Researcher: A tyrosine is the lone aromatic residue in this site, a helix and its following loop on a DivIVA domain-containing protein from Actinomadura. The binder is an antibody Fv.

Target: MISQRLGPERVARLRAFESGSPPPFRIKMRGYDRLQVENYLRGIAELVGAENPVLEPAAFDIVIRGYDIKQVDAFLAPLRLPRN

Starting design: VH: QVQLVESGGGVVRPGRSLRLSCAASGFLFSTYSMNWVRQAPGKGLEWVAYIKNDGSKKYYRDSVKGRFTISRDDSKNTLYLQMNSLRTEDTAVYYCARAGLMLRLGRVRDYGMDVWGLGTTVTVSS VL: DIVMTQSPLSLSVTPGEPASISCRSSQSLLDSDGFSELDWYLQKPGHSPQLLIYLASNRDSGVPDRFSGSGSGTEYTLKISRVEAEDVGVYYCMQALQFPLTFGQGTKLEIK

Predicted structure:
Amino acid sequence: MISQRLGPERVARLRAFESGSPPPFRIKMRGYDRLQVENYLRGIAELVGAENPVLEPAAFDIVIRGYDIKQVDAFLAPLRLPRN
Amino acid sequence: QVQLVESGGGVVRPGRSLRLSCAASGFLFSTYSMNWVRQAPGKGLEWVAYIKNDGSKKYYRDSVKGRFTISRDDSKNTLYLQMNSLRTEDTAVYYCARAGLMLRLGRVRDYGMDVWGLGTTVTVSS
Amino acid sequence: DIVMTQSPLSLSVTPGEPASISCRSSQSLLDSDGFSELDWYLQKPGHSPQLLIYLASNRDSGVPDRFSGSGSGTEYTLKISRVEAEDVGVYYCMQALQFPLTFGQGTKLEIK
Repeated sequence: MISQRLGPERVARLRAFESGSPPPFRIKMRGYDRLQVENYLRGIAELVGAENPVLEPAAFDIVIRGYDIKQVDAFLAPLRLPRN
Repeated sequence: QVQLVESGGGVVRPGRSLRLSCAASGFLFSTYSMNWVRQAPGKGLEWVAYIKNDGSKKYYRDSVKGRFTISRDDSKNTLYLQMNSLRTEDTAVYYCARAGLMLRLGRVRDYGMDVWGLGTTVTVSS
Repeated sequence: DIVMTQSPLSLSVTPGEPASISCRSSQSLLDSDGFSELDWYLQKPGHSPQLLIYLASNRDSGVPDRFSGSGSGTEYTLKISRVEAEDVGVYYCMQALQFPLTFGQGTKLEIK
């Protein structure tokens, strides 16, 4: 289950985002494209209860005034580890 | 362990009805769209019906439209196929099959049928 | 409806030798994102079908790497680099581009 890999805090953040809260990432001069990150988060939120879904690797463009790369990468890190 | 188990098959005369059930276990049933697929004796696979995970869309092959109804009860982790006005050409093994889930280009999509049940046999004969 | 045509319908292979199965669709299976919506299934004797390949070329979890899928548009191929006894069964392609979902006729693989 993706929810087990993320843990309850990340799941709560995804649900807050679905309810209209902004993502918990700072905006930087150079950062990840915000729409791309938000679309990926919506997809992950929909898959929280799924058993063994196929996840296309996250790949985001770097743009002016985007989300903090380190914060986004840290948030997504549990999903980038190999399943075993 | 992920498992699908069909039941409700039997031998009936043409024009009668049957209701098939598919019990799901080992995964969160409400997250997945589901299919019915059938296989007549000695023949290939034939898709029958699909229901979206939230129940909002249902699709049928033309030969069963108006006669078959796919439904789901997420509180019981069960998929159903109500088969009315049965015909001899409906004779088959009926499988339920789970649509796999993927994230592609920031969107959730079905991929394939990644888990299949054991099948239940429906025989329609005089 | 999209018609799926497989060839050959029957195939007899010496163990350790390669096998190739073709699948042709009556119209392109490319979706709006450029992915080919073509799956391959194996039904072993006495068993339910199992997914082998999705989106033309991706192996499902646990599928041996001797299986490979290729193709685009209207023509697709499943290859088995070295056939083993456990590969016996009927292979089906299926298009997942649009409803109704449609299968090919099946290709029966046997060992000589």

Numbering is sequential along each chain. HC and LC mark the antibody's heavy and light chains, and residues without a chain label are the target's. How do the proteins meet?

Modeller: Every structure here is predicted, and every binding outcome is inferred from those structures, with nothing measured. In CDR-H3, HC Leu101 and HC Leu103 form backbone hydrogen bonds with the target loop, while their side chains and HC Val108 rest on the helix. CDR-H1 lies along Gly49, Ala50 and Glu51, and HC Arg98 forms a salt bridge with Glu51. Each mutant is compared with the working design, the best so far, and replaces it only if it ranks higher.

Researcher: What happens with HC Met102 to Ile plus LC Asn58 to Arg?

Modeller: The modelled interface improves, and both mutations are kept. In CDR-H3, HC Ile102 retains methionine's contact with Val54 and adds Glu56. In CDR-L2, LC Arg58 forms a salt bridge with Glu56, where asparagine had no lasting contact. HC Arg104 also meets Glu56, while HC Leu105 loses its backbone hydrogen bond to it. Charge pairing plausibly helps, but neither mutation can take sole credit.

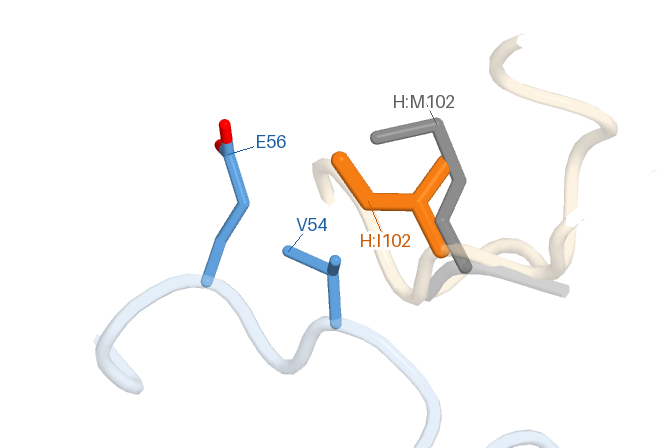
HC Met102 to Ile beside Val54 and Glu56, with the old side chain gray, the new one orange and target residues blue. In every panel, a dashed line is a polar contact in that particular model; the description keeps to bonds found in a majority of the models.

Researcher: And HC Leu101 to Gly with HC Leu103 to Phe?

Modeller: A large predicted loss, leaving no reliable pose. HC Leu101 covered Leu47, and HC Leu103 nestled among Tyr40, Gly43, Ile44 and Leu55. Glycine removes a side chain and phenylalanine may crowd the helix, so either could be responsible.

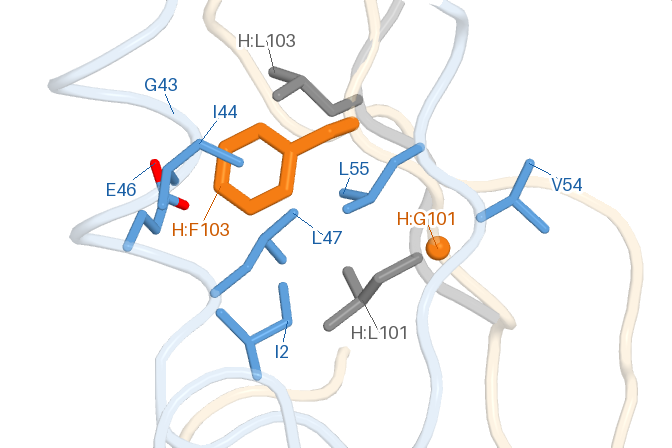
HC Leu101 to Gly and HC Leu103 to Phe, overlaid on the earlier pose near Ile44, Leu47 and Leu55.

Researcher: What about HC Ile102 to Trp?

Modeller: Predicted affinity is lower. Tryptophan still touches Val54 and Glu56 and adds a hydrogen bond to Glu56, while HC Leu103 picks up Leu47. These contacts do not explain the decline.

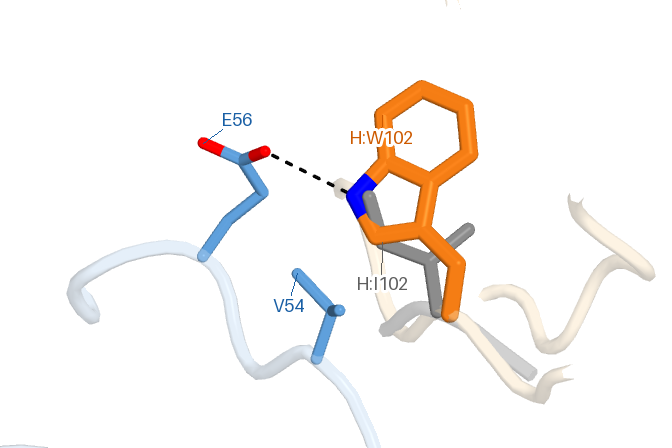
HC Ile102 to Trp beside Val54 and Glu56.

Researcher: How does HC Leu103 to Ala fare?

Modeller: The modelled interface deteriorates sharply, and the antibody's placement becomes uncertain. A methyl group probably cannot fill the space leucine occupies between Tyr40, Ile44 and Leu55. Alanine could offer the same backbone hydrogen bonds, which suggests that the side chain itself matters.

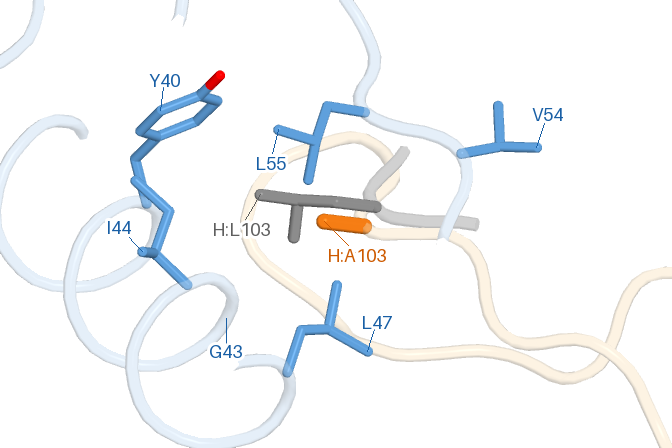
HC Leu103 to Ala among Tyr40, Gly43, Ile44 and Leu55.

Researcher: Take LC Phe35 to Tyr together with LC Leu101 to Tyr.

Modeller: That is a predicted gain, and both join the working design. In CDR-L1, phenylalanine had no stable contact, whereas LC Tyr35 lies against Glu56 and hydrogen-bonds to it, as its added hydroxyl allows. HC Ile102 gives up its own Glu56 contact. LC position 101, in CDR-L3, has no consistent target contact before or after. LC Tyr35 looks the likelier contributor, though no mutant separates them.

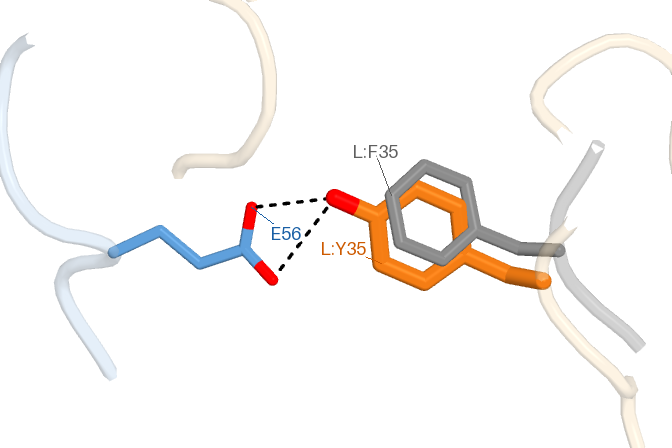
LC Phe35 to Tyr beside Glu56.

Researcher: What does HC Arg104 to Glu do?

Modeller: It is expected to hurt badly, and no dependable pose emerges. This CDR-H3 arginine lay against Glu56. Replacing its positive charge with a carboxylate probably sets up repulsion there.

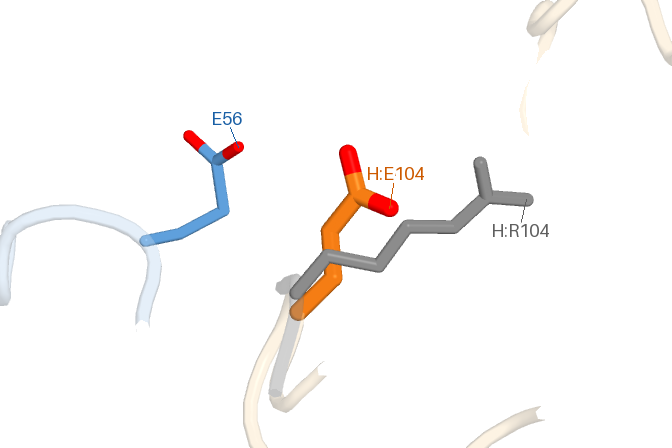
HC Arg104 to Glu beside Glu56.

Researcher: And HC Leu101 to Tyr?

Modeller: Predicted affinity is far lower, with no clear binding arrangement. Leucine rested on Leu47 while its backbone bonded to Val54. A long, rigid ring may not fit without pulling that backbone away.

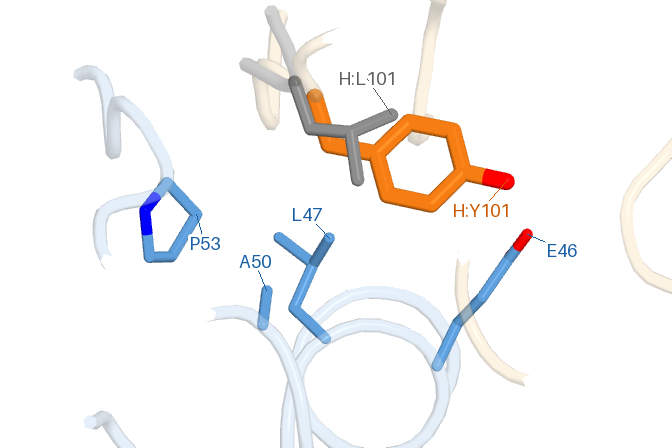
HC Leu101 to Tyr near Glu46, Leu47, Ala50 and Pro53.

Researcher: At the same position, what about HC Leu101 to Ala?

Modeller: A predicted loss, though milder than with tyrosine. The backbone hydrogen bond to Val54 survives, but the contact with Leu47 disappears. A small side chain seems to preserve the pose while giving up useful hydrophobic packing.

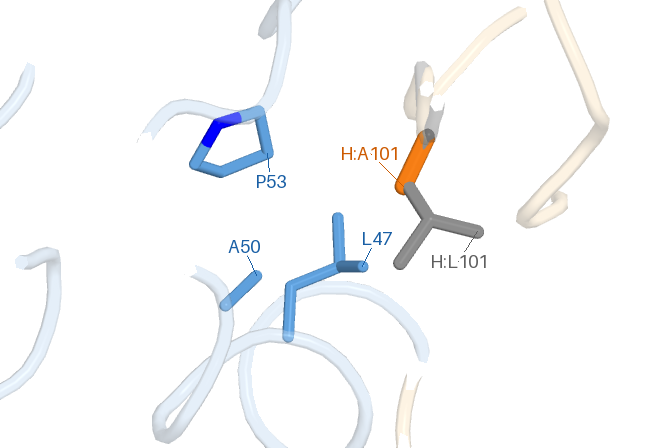
HC Leu101 to Ala near Leu47, Ala50 and Pro53.

Researcher: How about HC Val108 to Ser?

Modeller: The modelled interface deteriorates greatly. Valine covered Gly43, Glu46 and Leu47 on the helix, while serine reaches only Leu47, which HC Leu103 now touches too. Glycine leaves a shallow hollow on a helix, and valine's methyl groups probably fill it better than a small polar group.

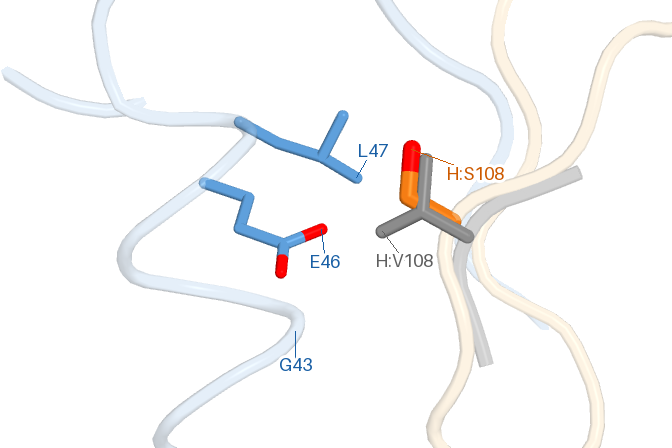
HC Val108 to Ser beside Gly43, Glu46 and Leu47.

Researcher: What comes of HC Leu28 to Gln with HC Leu101 to Asp?

Modeller: A large predicted loss, without a trustworthy pose. HC Leu28, in CDR-H1, lay on Gly49, and HC Leu101 on Leu47. Burying aspartate's charge against Leu47 is likely costly, although the glutamine may contribute as well.

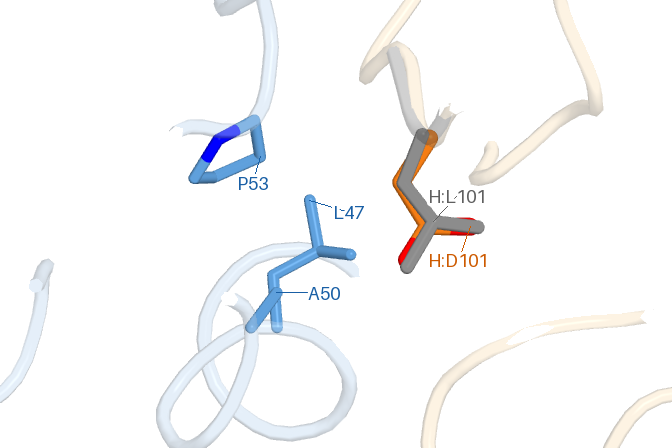
HC Leu101 to Asp near Leu47, Ala50 and Pro53.

Researcher: Suppose HC Arg104 to Glu is paired with LC Tyr54 to Gly.

Modeller: Predicted affinity is much lower, and the complex has no well-defined arrangement. The framework residue LC Tyr54 only grazed the target's Val54. Since the charge reversal beside Glu56 gives a large loss alone, this mutant says little about the glycine.

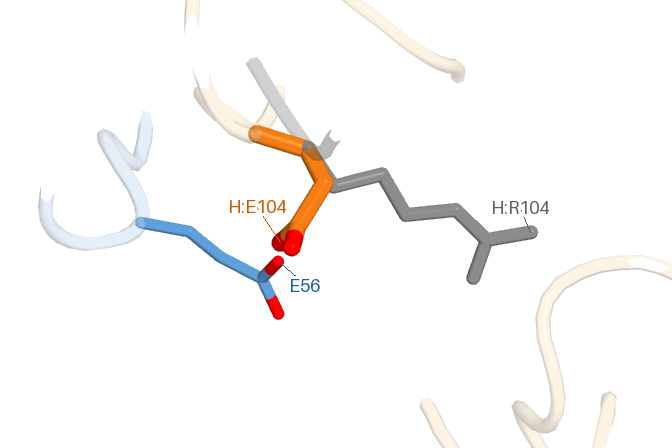
HC Arg104 to Glu, overlaid on the earlier pose beside Glu56.

Researcher: And HC Leu28 to Asn with HC Tyr32 to Ile?

Modeller: Together they are expected to hurt severely. HC Asn28 trades packing against Gly49 for a hydrogen bond to its backbone. HC Ile32 loses tyrosine's contact with Ala50 and its hydrogen bond to the Glu51 backbone. Glu51 also parts from HC Val2 and its salt bridge partner HC Arg98. The original CDR-H1 residues may help hold this stretch of loop in place.

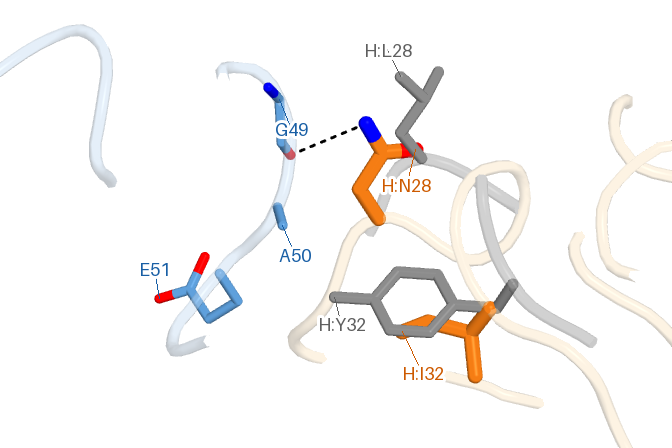
HC Leu28 to Asn and HC Tyr32 to Ile along Gly49, Ala50 and Glu51.

Researcher: What does HC Thr31 to Lys do?

Modeller: Predicted affinity is higher, so the working design takes the lysine. This CDR-H1 threonine touched Ala50, whereas lysine hydrogen-bonds to the backbone of Glu46 and Val48. Carbonyls are exposed where a helix ends, which probably suits a long, positively charged donor. Elsewhere, LC Arg58 adds packing against Glu56, and HC Tyr32 loses contact with Ala50.

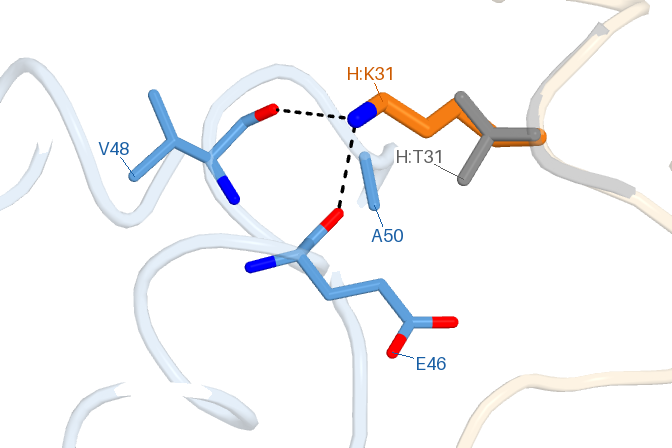
HC Thr31 to Lys near Glu46, Val48 and Ala50.

Researcher: How does HC Ile102 to Val compare?

Modeller: It brings a large predicted loss. Valine, just one carbon smaller, still touches Val54, but LC Tyr35 and LC Arg58 stop packing against Glu56. The effect may be indirect. A close approach of like charges, HC Asp114 and Glu51, also disappears, so the contacts hardly explain a drop this size.

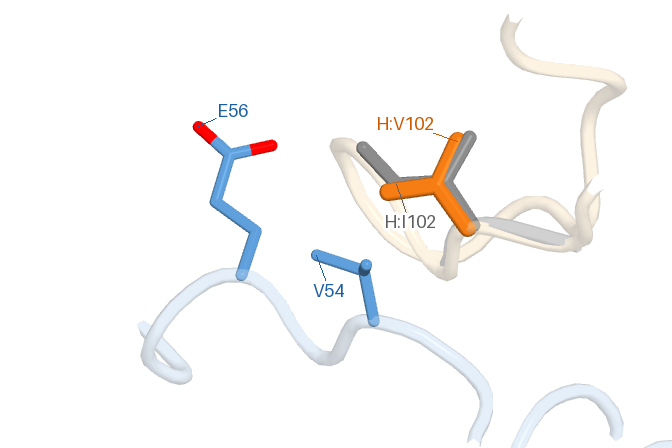
HC Ile102 to Val beside Val54 and Glu56.

Researcher: What about HC Lys31 to Val plus LC Arg58 to Lys?

Modeller: The modelled interface deteriorates. HC Val31 touches Ala50 but cannot donate lysine's hydrogen bonds to Glu46 and Val48. LC Lys58 stays positive yet loses the salt bridge and packing with Glu56, perhaps for lack of reach. HC Asp114 is again clear of Glu51. Either mutation could account for the decline.

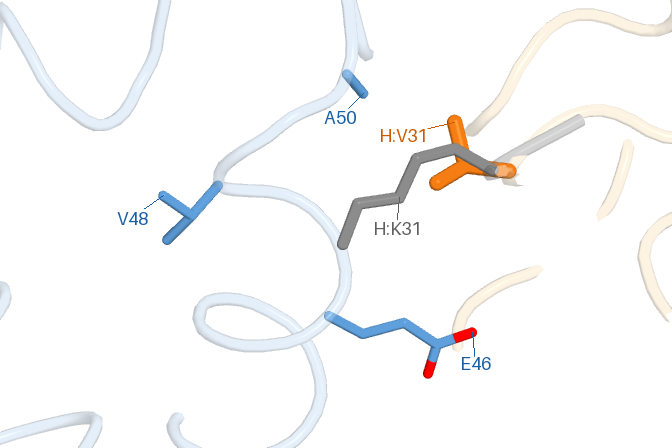
HC Lys31 to Val near Glu46, Val48 and Ala50.

Researcher: And HC Leu103 to Ile with LC Ser61 to Asp?

Modeller: Predicted affinity falls steeply, and no convincing pose remains. Isoleucine branches closer to the backbone than leucine and may fit poorly among Tyr40, Ile44 and Leu55. LC Ser61, in CDR-L2, only brushed Asn52, but aspartate adds negative charge near an acidic loop, so the cause is unresolved.

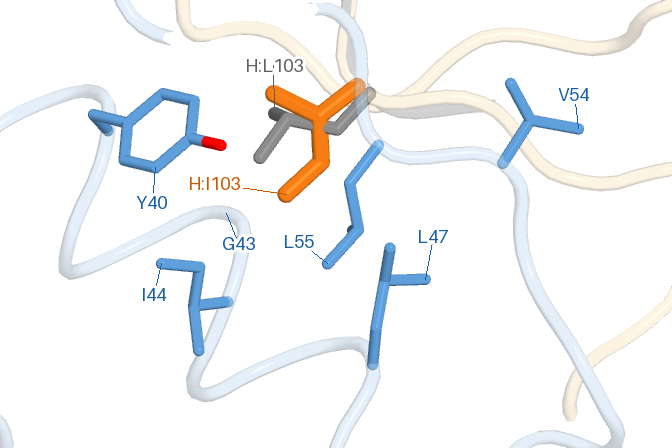
HC Leu103 to Ile among Tyr40, Gly43, Ile44 and Leu55.

Researcher: What happens with LC Tyr54 to Leu?

Modeller: It is expected to hurt. In the working design, this tyrosine now sits against the target's Val54, which leucine scarcely reaches. LC Arg58 shifts its packing from Glu56 to Val54, and HC Asp114 is no longer close to Glu51. The ring may both cover Val54 and help position that arginine.

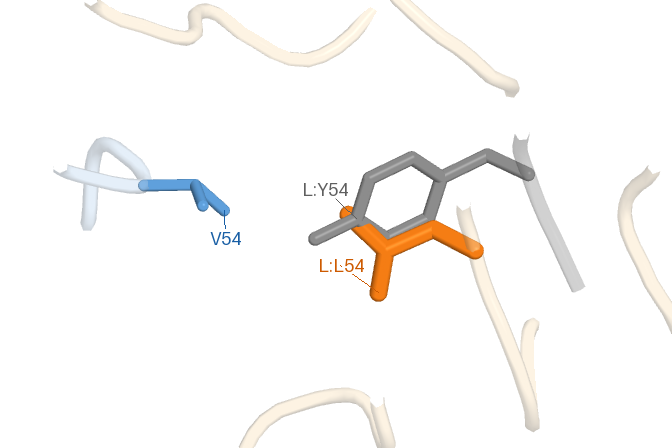
LC Tyr54 to Leu beside the target's Val54.

Researcher: Which design ranks highest overall?

Modeller: The one carrying HC Thr31 to Lys, HC Met102 to Ile, LC Phe35 to Tyr, LC Asn58 to Arg and LC Leu101 to Tyr. Its predicted affinity is far higher than the starting design's, and its interface is modelled with confidence.

Its sequence is: VH: QVQLVESGGGVVRPGRSLRLSCAASGFLFSKYSMNWVRQAPGKGLEWVAYIKNDGSKKYYRDSVKGRFTISRDDSKNTLYLQMNSLRTEDTAVYYCARAGLILRLGRVRDYGMDVWGLGTTVTVSS VL: DIVMTQSPLSLSVTPGEPASISCRSSQSLLDSDGYSELDWYLQKPGHSPQLLIYLASRRDSGVPDRFSGSGSGTEYTLKISRVEAEDVGVYYCMQALQFPYTFGQGTKLEIK

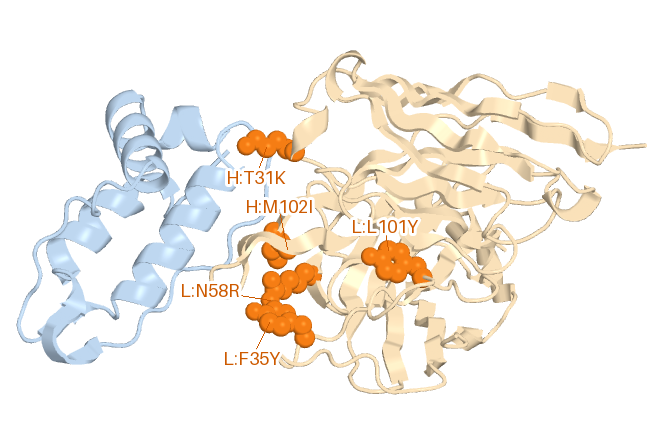
The whole final complex, with the target pale blue, the antibody pale orange and side chains that differ from the start as orange spheres.

Researcher: So what does this target want from a binder?

Modeller: The predictions favor a CDR-H3 that pairs its backbone with Val54 and Glu56 and presents closely fitted aliphatic side chains: HC Leu103 among Tyr40, Ile44 and Leu55, HC Leu101 on Leu47, and HC Val108 over Gly43. HC Ile102 and the ring of LC Tyr54 cover Val54.

Around that core, they favor positive charges and hydrogen bond donors. HC Arg104, LC Arg58 and LC Tyr35 surround Glu56, although the light chain pair each arrived alongside another mutation. HC Arg98 and HC Tyr32 engage Glu51, and HC Lys31 reaches the backbone at the helix end.

They argue against an acidic residue beside Glu56, against shrinking the core side chains or making them polar, and against bulky aromatics at HC positions 101 and 102. Even a conservative swap can bring a large predicted loss, and an extra hydrogen bond does not guarantee a gain.